The target was a chitinase from a flowering plant (Magnoliopsida), possibly a single domain of it: MTNGFKTLGGNYNYGQADKAIGKDLIANLDLVATDPVVSFRTTIWFWMTPQGNKPSSHDVITGRWSPSAADTSAGRVPGYGVITNIINGGLECGHGQDDRVASRIEFYRRYSQILGVSPGDNLDCYNQRPFA

The starting design was an 82-residue minibinder: MKEEVLQALITLMAEVSLKVLEKTGDEFKAMKAAYYALSEIEKKEENPEVKEIISIMVEKIKKYLEENGQDTNFDFEEILNQ

Structure prediction before any mutation:
Amino acid sequence: MTNGFKTLGGNYNYGQADKAIGKDLIANLDLVATDPVVSFRTTIWFWMTPQGNKPSSHDVITGRWSPSAADTSAGRVPGYGVITNIINGGLECGHGQDDRVASRIEFYRRYSQILGVSPGDNLDCYNQRPFA
Amino acid sequence: MKEEVLQALITLMAEVSLKVLEKTGDEFKAMKAAYYALSEIEKKEENPEVKEIISIMVEKIKKYLEENGQDTNFDFEEILNQ
């Protein structure tokens, strides 16, 4: 009973299938409506878990990620923009101005302001090449 | 722990809001959906340190919504159906 939050594949254990669709699990509206805690726990797992050549979003935000030479060449720098690249860069990043990226930034700024925290620098990924 | 949770939750809220904005075209419905998600997570969070962070966030977002004339006692399905 108390492990309802942790029944998703053995406490966040979403193998390769989860990793392949992990970015679509963040803020999955069906999960938010039916099991918001499972949605949140899955999002936290994804946030904390580096995948392939992507840093974890946690390491980006806490300043523990040092971009590689490949990252620097791709324009990937610390900030919310590279978080968007981690989440959905293949669709949203590296194409110049993008309306979804702009909307992400607007909400991110607004929530940062409401909560009294700095949004930081490097908020877009318009000119960042997606992670390979 | 505090910084990690705060930033993860801000990003989650922005993701929820983006997706609801795309479905509804309504920025306040988008924010209400993020508020709902945060409130439901708060109710069931077992870690008291994380729960305290979430509670502070819920109160601040609630106040913002109310200051903008928004009802914070709503059914999430109503948000998605409009």
């Amino acid at each position: 009973m108390t492990n309802g939050f942790k029944t998703l594949g053995g406490n966040y254990n979403y193998g390769q299938a989860d990793k392949a669709i992990g970015k679509d699990l963040i803020a999955n509206l069906d999960l938010v409506a039916t099991d918001p805690v499972v949605s949140f726990r899955t999002t936290i797992w994804f946030w904390m878990t580096p995948q392939g050549n992507k840093p974890s979003s946690h390491d980006v935000i806490t300043g523990r990620w040092s971009p590689s030479a490949a990252d620097t060449s791709a324009g990937r720098v610390p900030g919310y923009g590279v978080i968007t690249n981690i989440i959905n860069g293949g669709l949203e990043c590296g194409h110049g101005q993008d309306d979804r990226v702009a909307s992400r930034i607007e909400f991110y700024r607004r929530y940062s302001q409401i909560l009294g925290v700095s949004p930081g620098d490097n908020l877009d990924c318009y000119n960042q090449r997606p992670f390979a | 722990m505090k910084e990690e949770v705060l930033q993860a939750l801000i990003t989650l809220m922005a993701e929820v809001s983006l997706k609801v904005l795309e479905k509804t075209g309504d920025e306040f419905k988008a924010m209400k959906a993020a508020y709902y998600a945060l409130s439901e997570i708060e109710k069931k969070e077992e870690n008291p340190e994380v729960k305290e962070i979430i509670s502070i966030m819920v109160e601040k977002i609630k106040k913002y919504l109310e200051e903008n004339g928004q009802d914070t006692n709503f059914d999430f399905e109503e948000i998605l159906n409009q």

The site was largely helical. On the target, Leu29, Val32, Phe40 and Trp47 formed one hydrophobic stretch and Phe107, Tyr108, Tyr111 and Leu115 another, with Arg100, Arg104 and Arg110 adding positive charge. The binder laid its first helix along this surface, supported mainly by its second and third. All structures and binding outcomes here were computed, not measured.

## Candidate 1: K19E

K19E, in the binder's first helix, left predicted binding about the same. Lys19 had touched the target's Leu29 and hydrogen-bonded to its Ile26 backbone. With the pose shifted, Glu19 bonded to the target's Thr2 instead, perhaps an even exchange. The starting design remained the running best.

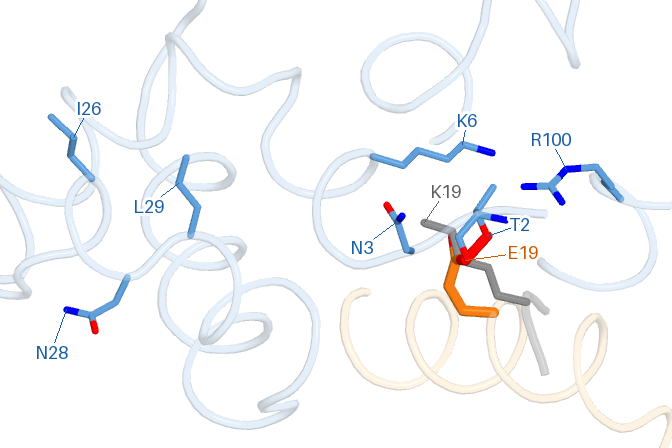
K19E near Thr2, Ile26 and Leu29, with the old side chain gray, the new one orange and target residues blue. The close-ups each come from a single predicted structure, whose polar contacts are dashed; the description keeps to bonds found in a majority of the models.

## Candidate 2: E22A

With E22A, the modelled interface deteriorated sharply. The binder's Glu22, late in the first helix, had formed a salt bridge with the target's Arg100, whereas the short, uncharged alanine made no lasting contact. New contacts elsewhere did not compensate, suggesting that this charge pair was an important anchor.

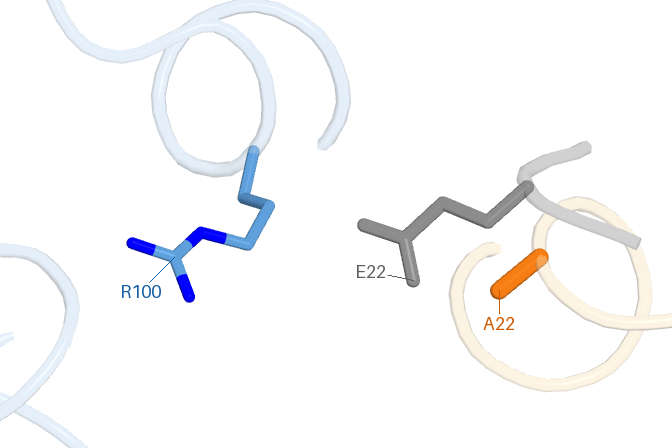
E22A beside the target's Arg100.

## Candidate 3: E15D+S17L

The calculation strongly disfavored E15D+S17L and could not place the binder reliably. In the first helix, Glu15 had paired with the target's Arg104, while Ser17 had nestled against the target's Phe107 and Tyr111, hydrogen-bonding to the latter. Aspartate has less reach than glutamate, and leucine adds bulk while removing a hydroxyl. Either swap could have been responsible.

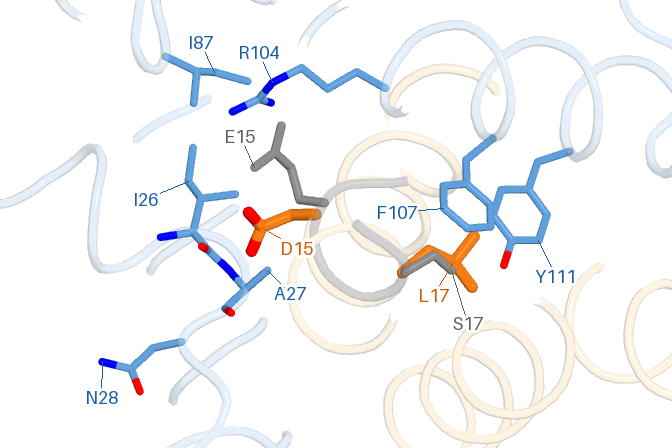
E15D+S17L overlaid on the earlier pose, near the target's Arg104, Phe107 and Tyr111.

## Candidate 4: E77K

E77K made no appreciable difference to the prediction. Glu77, in the binder's fourth helix, had only grazed the target's Ala33, and lysine found no regular partner. The position was probably too peripheral for its charge to matter.

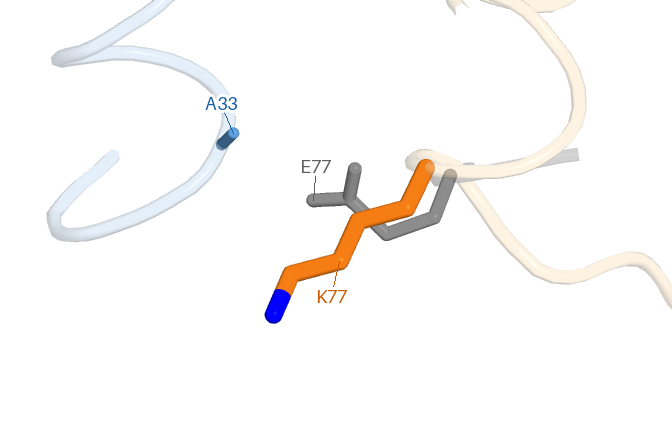
E77K near the target's Ala33.

## Candidate 5: L9F

Predicted binding held steady with L9F. In the first helix, phenylalanine kept Leu9's contact with the target's Phe40 and also reached its Phe5, but the binder's Glu4 lost hold of the target's His58. Either hydrophobic side chain seemed adequate, and the swap was not carried forward.

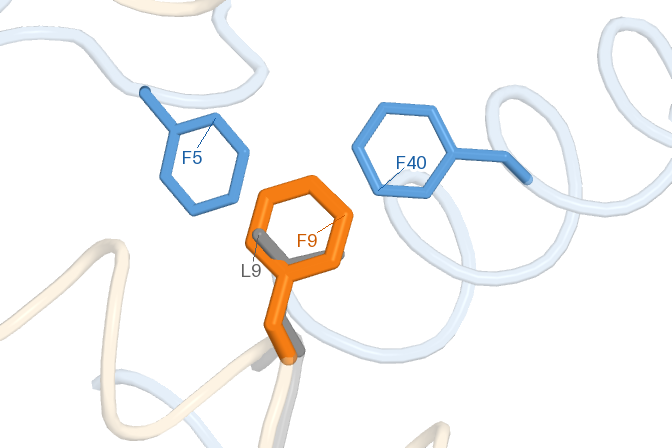
L9F with the target's Phe5 and Phe40.

## Candidate 6: V20L

V20L was heavily disfavored, leaving no trustworthy model of the complex. The binder's Val20 had rested against the target's Leu29. Leucine is also hydrophobic but extends farther, so a tight fit in this part of the first helix is a plausible, unconfirmed explanation.

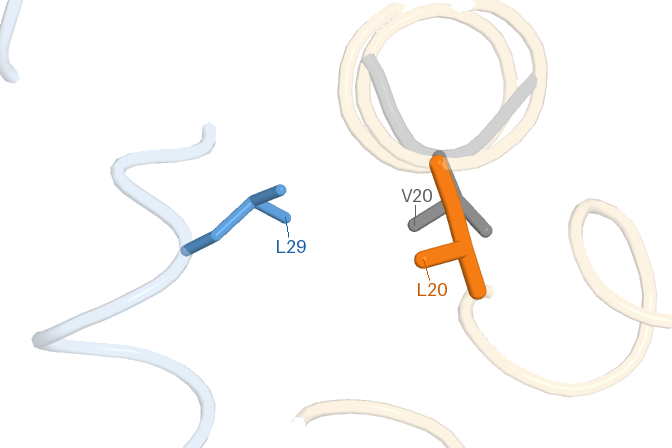
V20L overlaid on the earlier pose, beside the target's Leu29.

## Candidate 7: L12Y+E15P

L12Y+E15P was predicted to diminish binding greatly. Tyrosine preserved binder Leu12's contacts with the target's Phe40 and Thr43 and added a hydrogen bond to its Ser39. Proline, however, gave up Glu15's salt bridge and only skimmed the target's Ala27 and Arg104. Lacking a backbone amide hydrogen, proline tends to disrupt helices, which made it the likelier cause, though neither swap was tested alone.

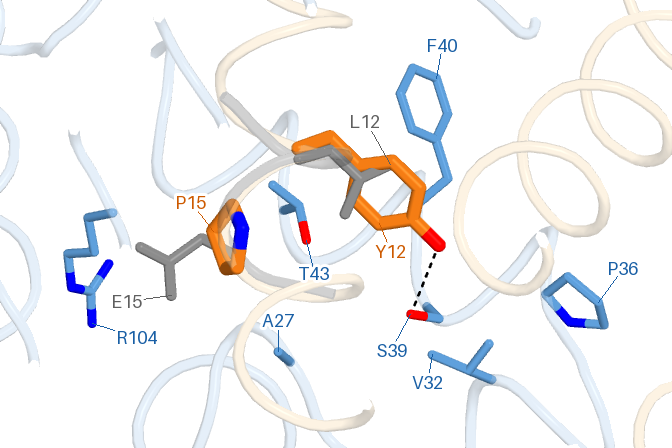
L12Y+E15P with the target's Ser39, Phe40, Thr43 and Arg104.

## Candidate 8: A14R

A14R made the modelled interface deteriorate so severely that no dependable pose emerged. Ala14, midway along the binder's first helix, had been loosely surrounded by the target's Tyr80, Arg104, Phe107, Tyr108 and Tyr111. Arginine probably had no room there and would have brought positive charge close to Arg104. Light contacts need not mean spare space.

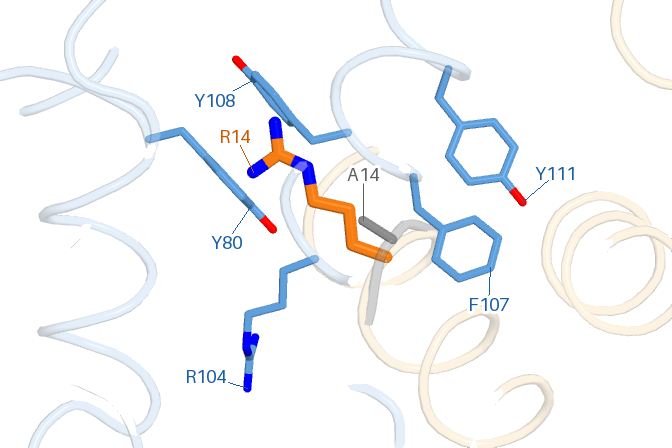
A14R overlaid on the earlier pose, among the target's Tyr80, Arg104, Phe107, Tyr108 and Tyr111.

## Candidate 9: E27D+A37G

E27D+A37G, both in the binder's second helix, diminished predicted binding. Aspartate retained Glu27's salt bridge to the target's Arg110 and also touched its Phe107. Gly37 brushed the target's Pro36 and Phe40, where alanine had made no persistent contact. The pose shifted, and the binder's Leu9 parted from Phe40. Glycine may have loosened the helix, or the shorter acid may have pulled it out of position.

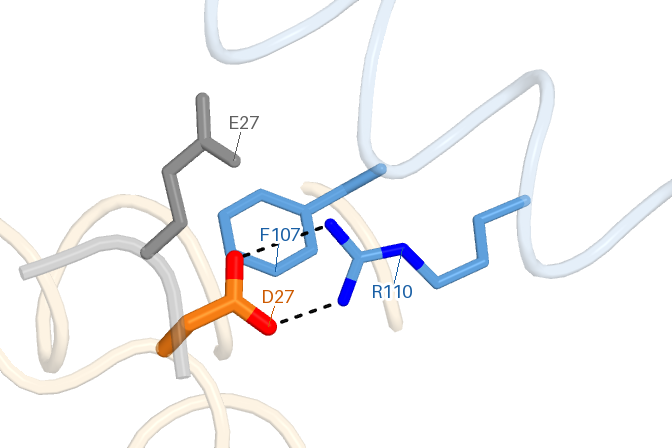
E27D beside the target's Phe107 and Arg110.

## Candidate 10: Q7Y

Q7Y improved the modelled interface. Gln7, early in the binder's first helix, had lain against the target's Trp47 and Ile61 and hydrogen-bonded to its Tyr108. Tyrosine gave up that bond but contacted all of these residues, reached the target's Val117 and hydrogen-bonded to its Ser118 backbone. The ring likely filled this hydrophobic corner better while still offering a polar tip. This candidate became the running best.

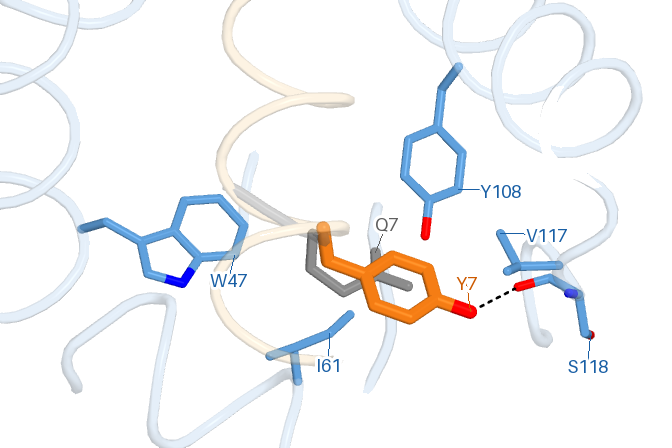
Q7Y among the target's Trp47, Ile61, Tyr108, Val117 and Ser118.

## Candidate 11: L18Q+K23Y

Added to Q7Y, L18Q+K23Y was predicted to boost binding. The binder's Leu18 had leaned on the target's Arg100 and Arg104. Glutamine did too, while also touching its Ser103 and hydrogen-bonding to Arg104, a sensible fit for an amide among arginines. At the end of the first helix, Tyr23 took over Lys23's contact with the target's Leu29, offering it a broad ring.

The binder's Glu15 still touched Arg104 but lost its salt bridge, so that bridge appeared dispensable here. Neither swap could be credited separately, and both joined the running best.

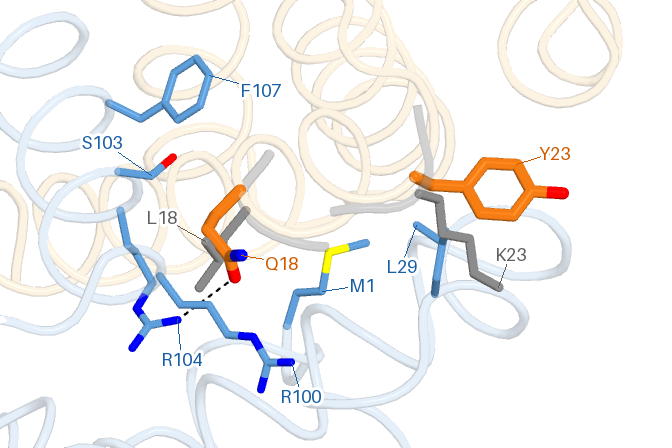
L18Q+K23Y with the target's Leu29, Arg100, Ser103 and Arg104.

## Candidate 12: Y36W

The calculation was indifferent to Y36W. In the binder's second helix, Tyr36 had just reached the target's Ala33, whereas tryptophan settled against its Val32, Ala33 and Pro36. The binder's Glu15 regained its salt bridge, but its Glu45 lost one with the target's Arg41. Gains and losses may have cancelled, and the running best kept Tyr36.

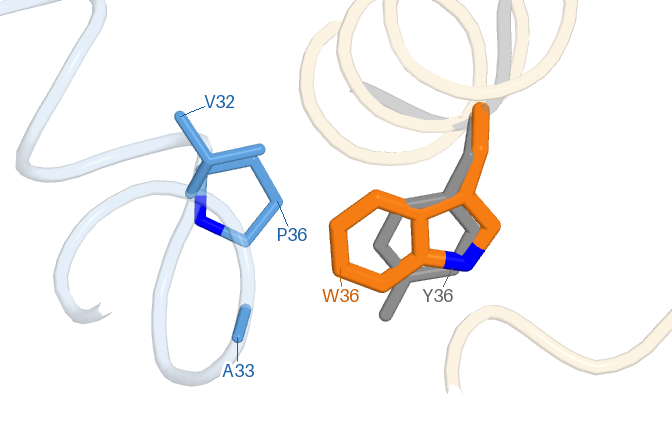
Y36W against the target's Val32, Ala33 and Pro36.

## Candidate 13: A8W

The modelled interface deteriorated with A8W. The binder's Ala8 had sat against the target's Trp47, and tryptophan spread onto its Phe40, Thr43 and Ile44 as well. However, the binder's Tyr7 lost contact with Trp47, and its Val16 with the target's Val32. The large ring may have propped the first helix away from its other partners.

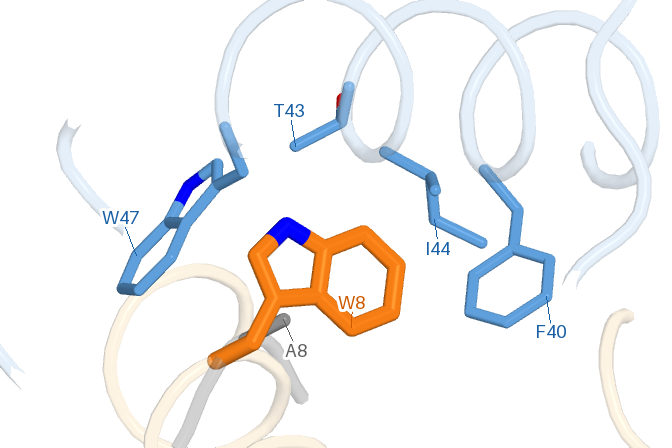
A8W with the target's Phe40, Thr43, Ile44 and Trp47.

## Candidate 14: E46K

E46K left the prediction essentially unchanged. Neither side chain at this binder loop position engaged the target consistently, which probably explained why reversing the charge mattered so little.

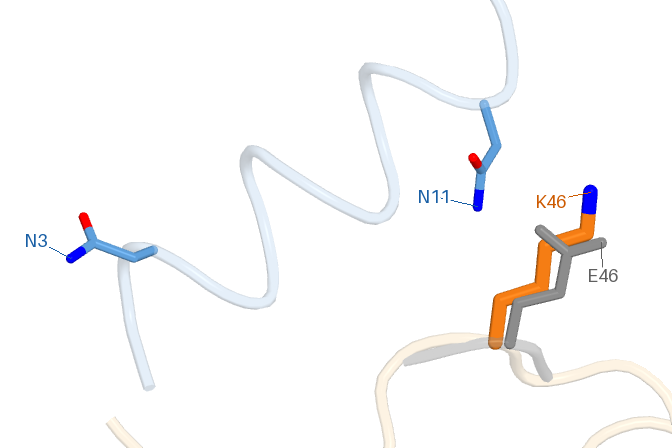
E46K shown with the target's Asn3 and Asn11.

## Candidate 15: A14T+S17I

Predicted binding fell steeply with A14T+S17I, and the binder's placement became uncertain. In the running best, Ala14 fitted against the target's Phe107 and Tyr108, while Ser17 still hydrogen-bonded to its Tyr111. Both replacements are larger and branch near the backbone, and isoleucine lacks a hydroxyl. Crowding against the aromatic patch would fit this result and those of candidates 3 and 8, although Ser17 was never changed alone.

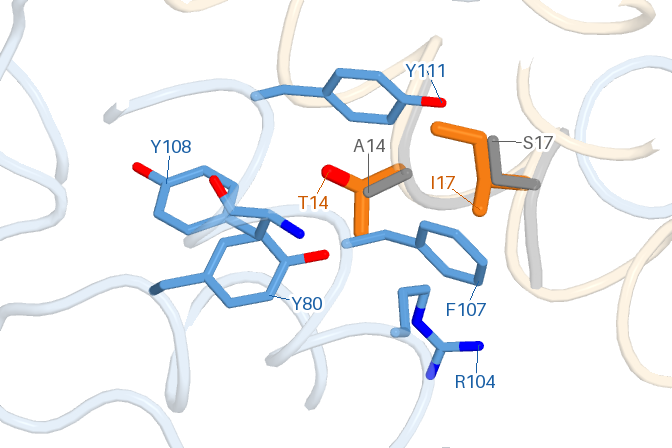
A14T+S17I overlaid on the earlier pose, near the target's Phe107, Tyr108 and Tyr111.

## Candidate 16: I41W+K60Q

I41W+K60Q was disfavored by the calculation. Ile41, in the binder's second helix, had touched the target's Pro36, Val37 and Phe40, but tryptophan kept only Phe40. In the third helix, glutamine maintained Lys60's contact with the target's Leu115. The binder's Tyr7 also lost the target's Trp47, and its Lys19 came near the like-charged Arg104 of the target. A poor fit for tryptophan seemed plausible, but the swaps were not separated.

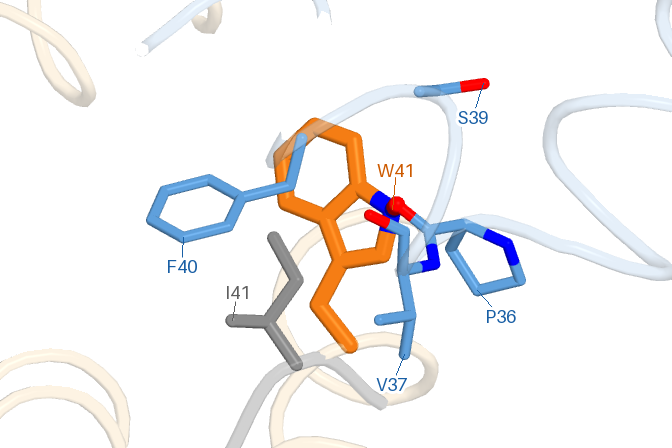
I41W with the target's Pro36, Val37 and Phe40.

## What the predictions favored

The best design overall was candidate 11, carrying Q7Y+L18Q+K23Y, whose confidently modelled interface was favored over the starting one: MKEEVLYALITLMAEVSQKVLEYTGDEFKAMKAAYYALSEIEKKEENPEVKEIISIMVEKIKKYLEENGQDTNFDFEEILNQ

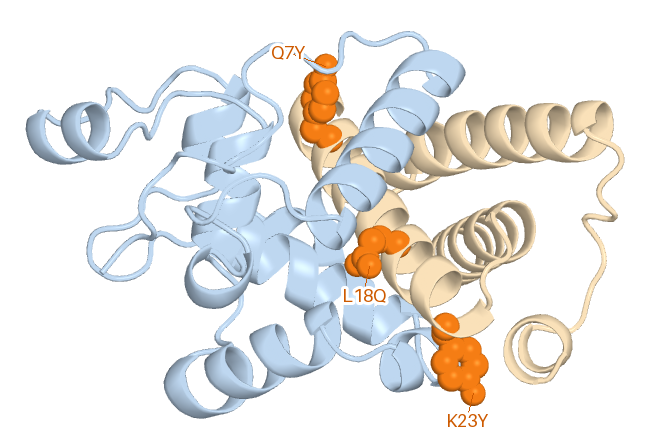
The final complex, with the target pale blue, the binder pale orange and the side chains that differ from the start as orange spheres.

The binder's first helix carried most of the interface. The predictions favored tyrosine at position 7, reaching from the target's Trp47 to its Ser118 backbone, and glutamate at 22, facing the target's Arg100. They also favored, as a pair, polar Gln18 among the target's arginines and aromatic Tyr23 beside its Leu29. Hydrophobic side chains at binder positions 9, 12 and 41 covered the target's Phe40, and the binder's Glu27 paired with the target's Arg110.

Compact side chains were preferred at binder positions 8, 14 and 20 and, less certainly, at 17, where serine also bonded to the target's Tyr111. The predictions argued against adding bulk at these positions, removing the acid at 22 and, tentatively, putting proline or glycine into the contacting helices. Charge reversals at binder positions 19, 46 and 77 gained nothing, and a larger ring helped only where it appeared to fit without displacing its neighbors.